# Nanobody substitutions against an XRE family regulator

The target was an XRE family transcriptional regulator from Bacteroidota.

Target sequence: MTDKSYIDWHQMSDKALGEVIGNFINHHRLQQNLSQEEVSSRASISRSTLSLLEKGEKVNVGTLIQVLRVLNLLYVFDMFKVEQQISPIAALKAASKQRQKASPSKNIEQKKDDLGW

Starting nanobody, numbered sequentially along its chain: QVQLVESGGGLVQAGGSLRLSCAASGSIFSIVQMGWYRQAPGKQRELVAAITFGGTINYADSVKGRFTISRDNAKNTVYLQMNSLKPGDTAVYYCNLIQFVGFGLVSYWGQGTQVTVSS

Backbone model:
């Protein structure tokens, strides 16, 4: 019986996490039926560099990106998207500034101070 | 489909030893890691030891020096040698396997084996 889905990333060392990245690369290369020579040539790196990456050894980020590109795996960058949201604090600050602007008599000056942020 | 079969649990006196085994069978493709977790009643499941395919080992601090994880890749089997057992080691011990299947990582859990350490 397969139990989903919990992977305890926080218990893994940096070395073990590097091996996860390497295994990911190795897995997808083999699924695409590509040799290390084919992938390394397209990525403009040595075959030995690709072998080190697949073993989870340190490589520079540029090397990793080029290998992901060759394997059509750049979708992993979807996890780096940052969604912008109006925080409740920012909404409160905007409302506070509007109230200052909307007191032009008193009441009049609060509206004169209505800024677009 | 992956099946994990744990064995080797039981009752042992404090200071004693047990050896757990976990054999994986079924659709084994690209194993990333195998390991052992434990859960005592009323507590959260916690890591005990894990070993990656490349041989990188991680132990919980509470078992370092007393427990040893090892594997037999030909049999898709992981072992946990537990020495100098303490009553605090009493728990159900679960085998875990992580592998790639298609485009994703899948985590598998065994049914667990009871380890009871009496004082």
């Amino acid at each position: 019986m397969t139990d989903k889905s919990y992977i305890d990333w926080h218990q893994m060392s940096d070395k073990a996490l590097g091996e996860v990245i390497g295994n990911f690369i190795n897995h997808h290369r083999l699924q695409q039926n590509l040799s290390q020579e084919e992938v390394s040539s397209r990525a403009s790196i040595s075959r030995s560099t690709l072998s080190l990456l697949e073993k989870g050894e340190k490589v520079n980020v540029g090397t990793l990106i080029q290998v992901l590109r060759v394997l059509n795996l750049l979708y992993v960058f979807d996890m780096f998207k940052v969604e912008q949201q109006i925080s409740p604090i920012a909404a409160l600050k905007a409302a506070s500034k509007q109230r200052q602007k909307a007191s032009p008599s008193k009441n009049i000056e609060q509206k004169k101070d209505d800024l677009g942020w | 489909q992956v099946q994990l079969v744990e064995s080797g649990g039981g009752l042992v006196q404090a200071g004693g030893s047990l050896r757990l085994s976990c054999a994986a069978s079924g659709s084994i493709f690209s194993i990333v890691q195998m390991g052992w977790y434990r859960q005592a009643p009323g507590k959260q499941r916690e890591l005990v030891a894990a070993i990656t395919f490349g041989g990188t080992i991680n132990y919980a601090d509470s078992v370092k020096g007393r427990f040893t994880i090892s594997r037999d890749n030909a049999k898709n089997t992981v072992y946990l040698q537990m020495n100098s057992l303490k009553p605090g080691d009493t728990a159900v011990y679960y085998c875990n396997l992580i592998q790639f299947v298609g485009f994703g990582l899948v985590s598998y859990w065994g049914q667990g084996t009871q380890v009871t350490v009496s004082s």

All structures and outcomes here were predicted by computer, and none was checked by experiment.

## 1. V32F and T56S

Together, V32F and T56S moved predicted binding downward from the start. In CDR1, Val32 had grazed target Val20 and Asn23. In CDR2, Thr56 had rested against target Lys15 and Ala16 and hydrogen-bonded to Glu19. The variant could not be placed reliably, perhaps because phenylalanine crowded the target helix or serine lacked threonine's packing methyl group. The starting design remained the current lead.

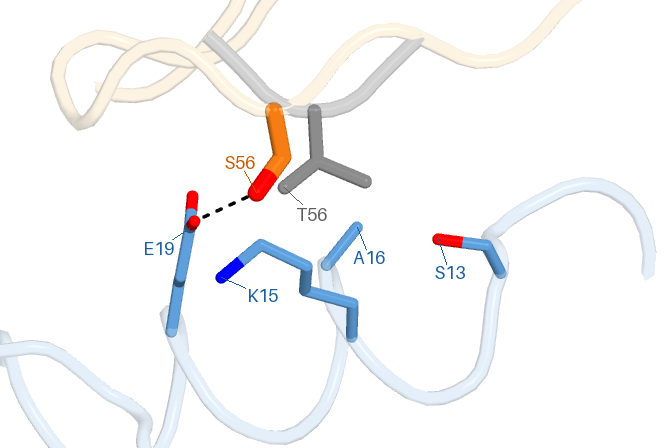
T56S is shown near target Lys15, Ala16 and Glu19, with the old side chain gray, the new one orange and target residues blue. These views use one predicted model apiece and draw its polar contacts as dashes; the description keeps to bonds found in a majority of the models.

## 2. N58D

The N58D change in CDR2 hurt predicted binding. Asn58 had hydrogen-bonded to the backbone of target Gln11, and with aspartate the binding arrangement became uncertain. Aspartate has a similar shape, but its charged side chain cannot donate a hydrogen bond, which may explain the loss.

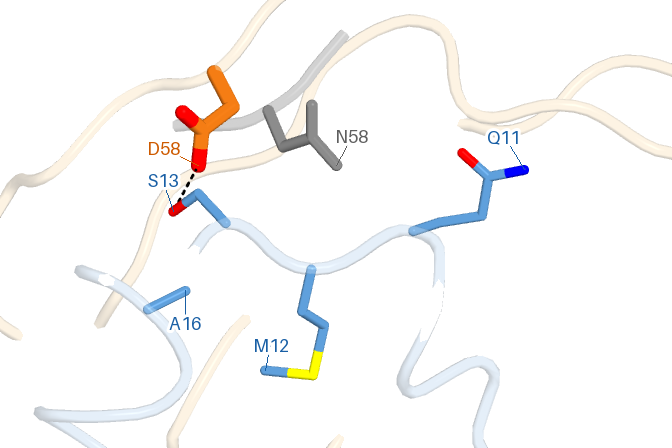
N58D is shown with target Gln11, Met12, Ser13 and Ala16.

## 3. F100Y and Y108H

If tested, the design with F100Y and Y108H was expected to come out behind the current lead. In CDR3, Phe100 had lain against target Asn23, Phe24 and His27, while Tyr108 had only brushed target Thr2. No dependable complex emerged. An added hydroxyl might fit poorly on that helical patch, although the histidine could also have contributed.

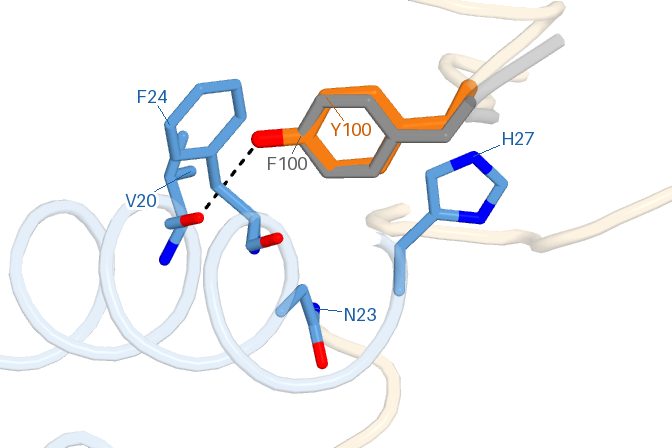
F100Y is shown with target Val20, Asn23, Phe24 and His27.

## 4. I98L

With I98L in CDR3, the modelled interface was better than that of the current lead. Both side chains packed against target Ile7, so the contacts alone did not explain the gain. Leucine branches farther from the backbone and may have settled more comfortably beside this hydrophobic loop residue. This design became the current lead.

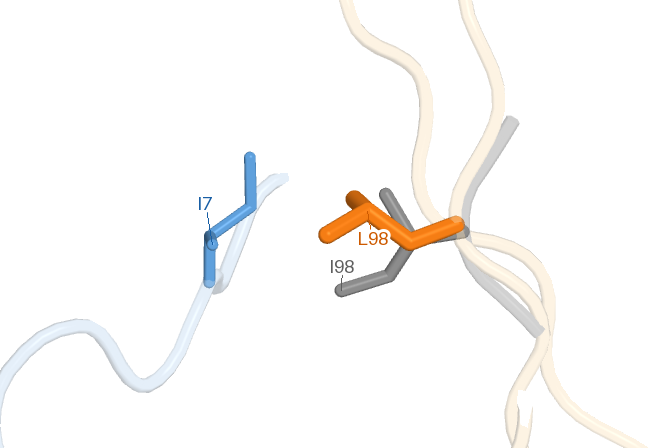
I98L is shown beside target Ile7.

## 5. L98G and F103M

Introduced into this binder, L98G and F103M were a large setback for predicted binding. Leu98 had contacted target Ile7, and Phe103, also in CDR3, had met target His28 and Tyr75. The variant had no trustworthy placement. Removing one side chain and trading an aromatic ring for a flexible chain plausibly weakened both patches.

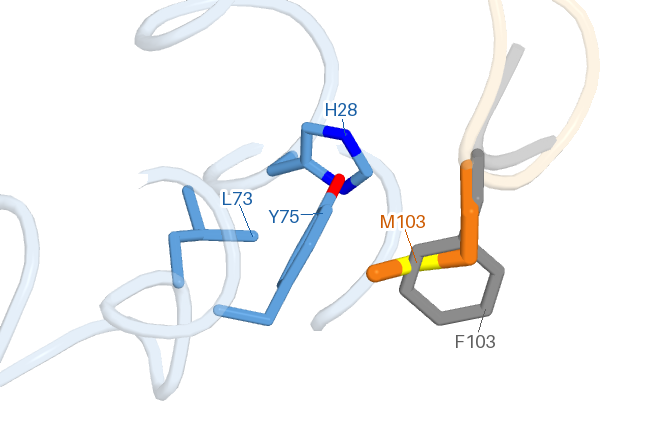
F103M is shown with target His28, Leu73 and Tyr75.

## 6. V32I and L98I

The pair V32I and L98I sent computed binding sharply downward. In the current lead, Val32 sat against target Val20 and Asn23, and Leu98 against target Ile7; their replacements could not be located with confidence. Undoing the favorable leucine substitution probably cost something, and the extra bulk at binder position 32 may have added to it.

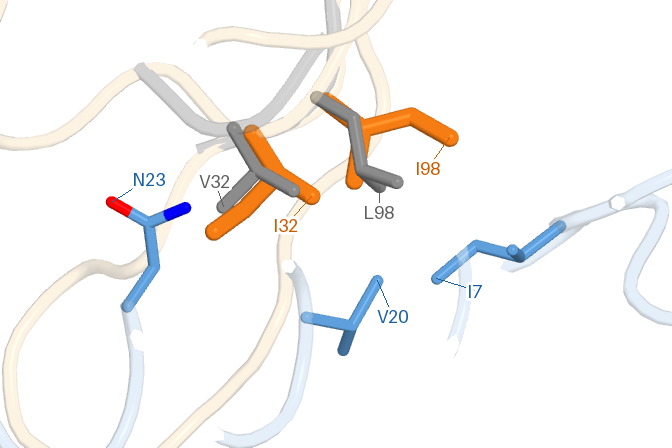
V32I and L98I are shown with target Ile7, Val20 and Asn23.

## 7. V32Y and F100W

The V32Y and F100W changes badly hurt predicted binding. Val32 and Phe100 had occupied neighboring patches of one target helix, both touching its Asn23. Enlarging both may have overfilled that space, though there was no reliable bound structure to confirm a clash.

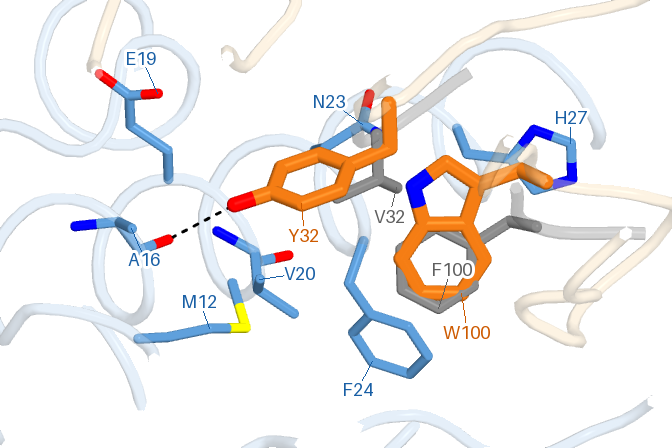
V32Y and F100W are shown with target residues including Val20, Asn23, Phe24 and His27.

## 8. G55D and F100V

In a test, G55D with F100V was expected to fall far behind the current lead. Gly55 in CDR2 had lightly touched target Glu19, so an aspartate there might meet charge repulsion. Valine would also cover less of target Asn23, Phe24 and His27 than Phe100 had. Both explanations remained tentative because the variant's position was uncertain.

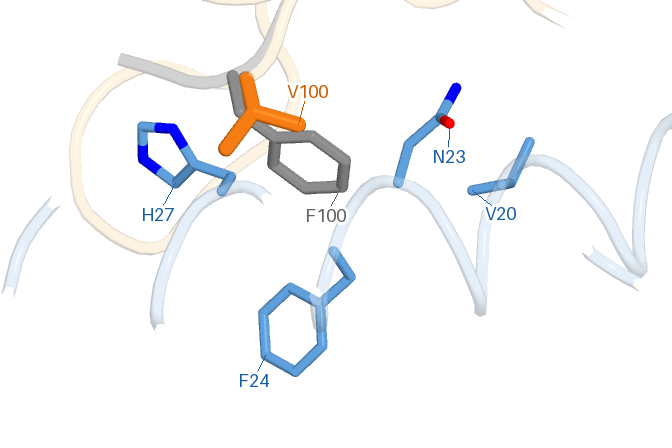
F100V, laid onto the earlier design's pose, is shown with target Val20, Asn23, Phe24 and His27.

## 9. V32I and F100I

The predicted interface for V32I with F100I was worse than that of the current lead. Ile32 kept valine's packing against target Val20 but not Asn23, while Ile100 still reached target Asn23, Phe24 and His27. Elsewhere, binder Phe103 picked up target Leu73, and binder Ser107 replaced Leu105 against target Ile7. A flat ring may suit the helical patch better than a branched chain, even with the same partners, but this design did not isolate that effect.

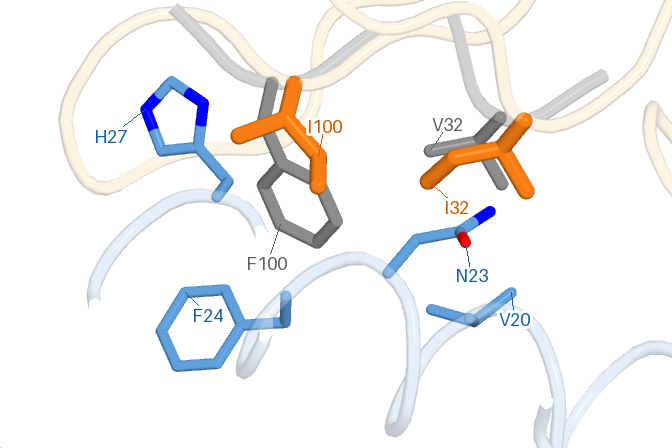
V32I and F100I are shown with target Val20, Asn23, Phe24 and His27.

## 10. V32T and F53K

Introduced together, V32T and F53K were an improvement for predicted binding. Thr32 only skimmed target Val20 and Asn23, where valine had packed. In CDR2, Phe53 had lacked a consistent partner, whereas Lys53 lightly touched target Glu19 and Asn23. The binder's Gly54 backbone gained a hydrogen bond to target Glu19, and its Ser30 lost one to target His27.

Lysine may have complemented the glutamate's negative charge, and threonine offered polarity at about valine's size. Neither could be credited alone, and both entered the current lead alongside Leu98.

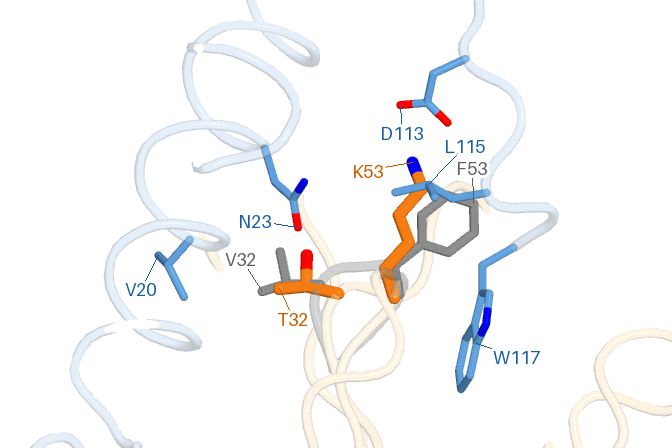
V32T and F53K are shown with target Val20, Asn23, Asp113, Leu115 and Trp117.

## 11. I31L and S107D

With I31L and S107D, predicted binding moved steeply downward. Neither residue at CDR1 position 31 touched the target consistently. In CDR3, Ser107 had hydrogen-bonded to the backbone of target Tyr6 and packed against Ile7; aspartate kept the bond but leaned on target Ser5 and Tyr6 instead.

Binder Tyr37 lost its packing and hydrogen bond with target Asp8, and binder Gly54 lost its bond to target Glu19. These losses apparently outweighed new contacts from binder Ser30 and Phe103 to target His27 and Tyr75, respectively.

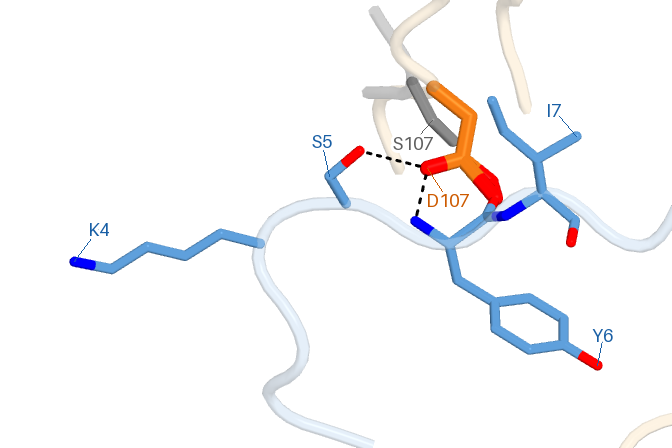
S107D is shown with target Lys4, Ser5, Tyr6 and Ile7.

## 12. K53Y and F103Y

The K53Y and F103Y changes hurt modelled binding. Tyr53 still grazed target Glu19 but no longer Asn23, and it lacked lysine's charge. Phe103 had packed against target His28, whereas Tyr103 merely brushed target Tyr75. Either the lost charge or the reduced packing could have been responsible.

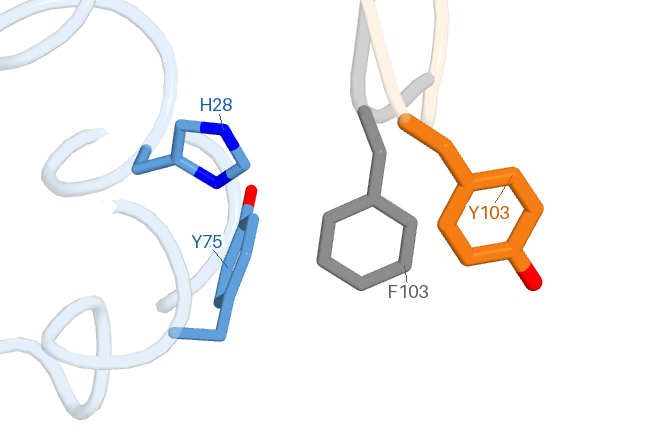
F103Y is shown with target His28 and Tyr75.

## 13. K53F and S107D

If tested, K53F with S107D was expected to trail the current lead. Phe53 retained only a faint contact with target Glu19. Asp107 kept serine's contacts with target Tyr6 and Ile7, adding packing and a hydrogen bond to target Ser5, but binder Tyr37 again lost its bond to target Asp8. The local gain seemingly did not repay that loss and the removal of lysine.

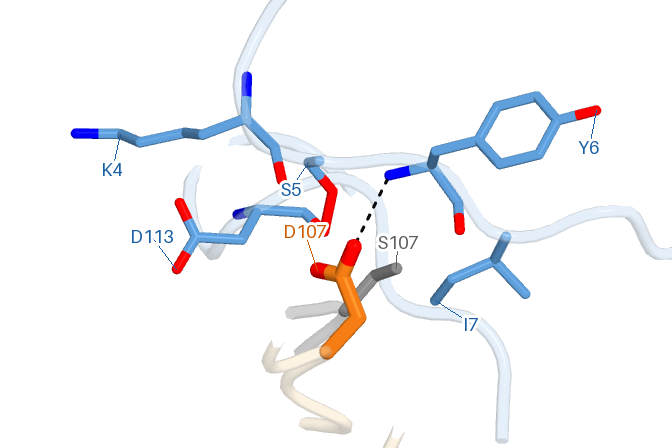
S107D is shown with target Lys4, Ser5, Tyr6, Ile7 and Asp113.

## 14. K53F and S107N

The computed interface for K53F with S107N was worse than that of the current lead. Phe53 again just touched target Glu19, and Asn107 preserved serine's contacts with target Tyr6 and Ile7. Binder Tyr37 still lost its bond to target Asp8. Since asparagine is neutral, negative charge at position 107 could not explain both this result and the previous one. Greater bulk there, or the loss of Lys53, could.

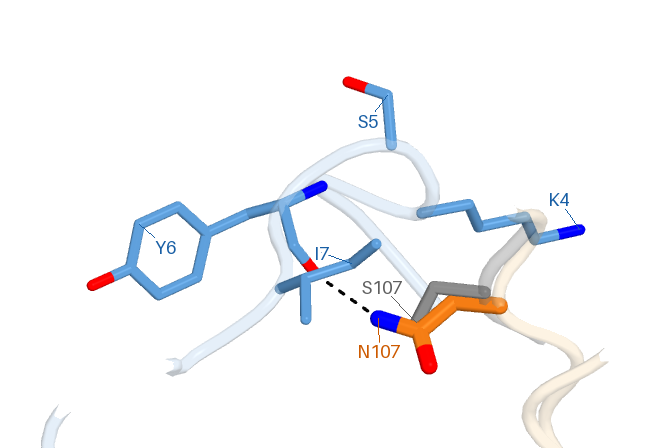
S107N is shown with target Lys4, Ser5, Tyr6 and Ile7.

## 15. G102T and S107W

Placed in CDR3, G102T and S107W were a major setback for predicted binding. The Gly102 backbone had hydrogen-bonded to target His27, and Ser107 had nestled against target Tyr6 and Ile7. No convincing bound arrangement remained. Threonine may have restricted a backbone shape available to glycine, while tryptophan may have been too large beside the target loop.

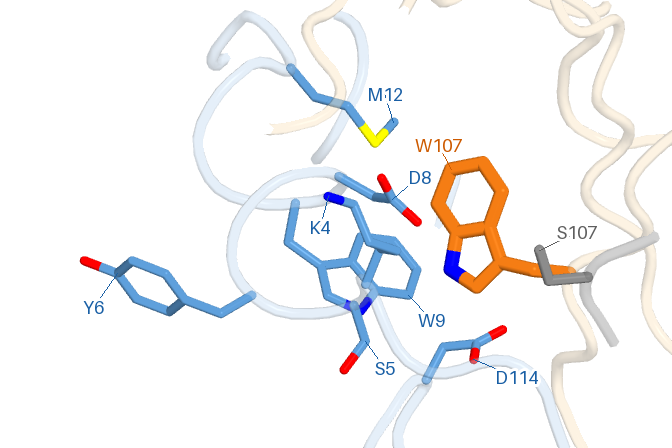
S107W is shown with target residues including Lys4, Ser5, Tyr6, Asp8 and Trp9.

## 16. I31R and L98I

Combining I31R and L98I drove predicted binding far downward. Ile31 had lacked a stable partner, Leu98 had packed against target Ile7, and the new contacts could not be assigned reliably. The result fitted the earlier preference for leucine, although the long, charged arginine may have carried its own cost.

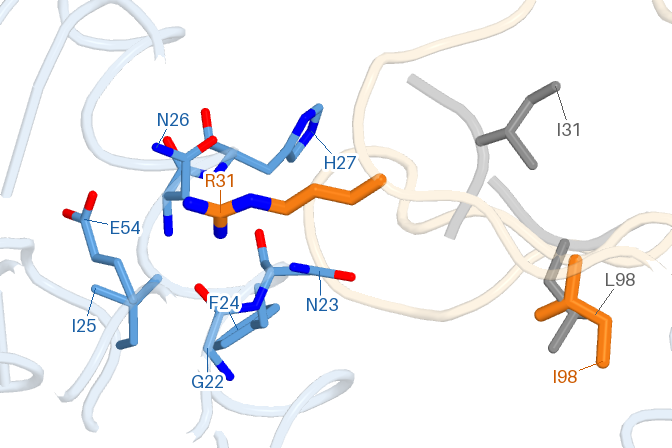
I31R and L98I, laid onto the earlier design's pose, are shown with target residues including Asn23, Asn26, His27 and Glu54.

## 17. T32I and F100I

The T32I and F100I changes greatly hurt predicted binding. Thr32 had lightly met target Val20 and Asn23, and Phe100 had covered target Asn23, Phe24 and His27. The same two isoleucines had allowed a defined complex in design 9, but here, with Lys53 present, they did not. The pair was unfavorable in both settings, possibly because it matched the helix surface poorly.

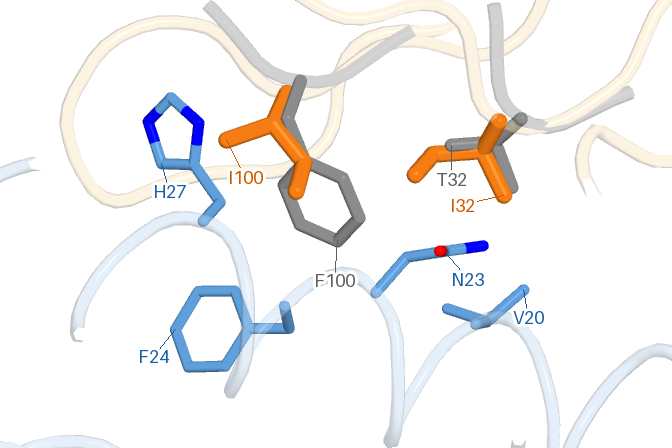
T32I and F100I are shown with target Val20, Asn23, Phe24 and His27.

## 18. Q33M and V106A

If tested, Q33M with V106A was expected to come out far ahead of the current lead. In CDR1, Gln33 had scarcely reached target Met12, whereas Met33 packed against it. Position 106 in CDR3 made no lasting target contact before or after. A flexible, nonpolar partner for the target's methionine was a plausible source of the gain, but an indirect effect of alanine could not be excluded.

Elsewhere, binder Thr32 gained packing against target Asn23, and binder Leu47 against target Asp8. Binder Tyr37 moved its hydrogen bond to the backbone of that aspartate. Binder Asn58 lost its bond to the target Gln11 backbone, and binder Leu105 left target Ile7. Both substitutions were kept.

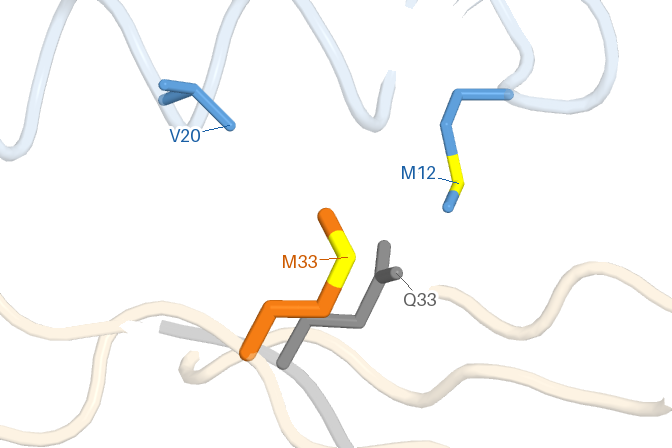
Q33M is shown with target Met12 and Val20.

## What this target wants from a binder

Design 18 was the best overall, carrying V32T, Q33M, F53K, I98L and V106A. It was predicted to bind far better than the start, with a confidently modelled interface.

Final sequence: QVQLVESGGGLVQAGGSLRLSCAASGSIFSITMMGWYRQAPGKQRELVAAITKGGTINYADSVKGRFTISRDNAKNTVYLQMNSLKPGDTAVYYCNLLQFVGFGLASYWGQGTQVTVSS

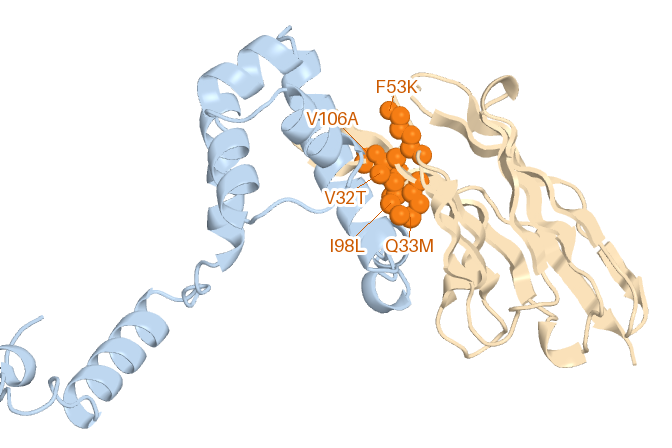
The whole final complex is shown with the target pale blue, the binder pale orange and side chains that differ from the start as orange spheres.

The predictions favored nonpolar side chains around target Ile7, Trp9 and Met12. Binder Leu98 covered the first two, with Leu105 also meeting the tryptophan, while binder Met33, Leu47, Ala50 and Asn58 surrounded the methionine. Leucine over isoleucine at position 98 was the only gain traced to a single substitution. The framework also took part, with binder Tyr37 against target Asp8, binder Arg45 against target Asp3, and binder Trp109 against target Lys4 and Ile7.

Around target Glu19, the favored design supplied hydrogen bonds from binder Thr52, Thr56 and the Gly54 backbone, and kept lysine at position 53. Binder Asn58, which finally bonded to target Ser13, was preferred to aspartate. Farther along the helix, small, polar binder Thr32 bonded to target Asn23, and the ring of binder Phe100 spanned target Val20, Asn23, Phe24 and His27. The backbones of binder Gly102 and Phe103 bonded to target His27 and Tyr75, respectively.

The predictions disfavored binders with larger residues at positions 32 or 107, or with replacements for Leu98, Phe100, Gly102 or Phe103, although most of that evidence came from paired substitutions. Overall, they favored closely fitted hydrophobic packing bordered by small hydrogen-bonding residues.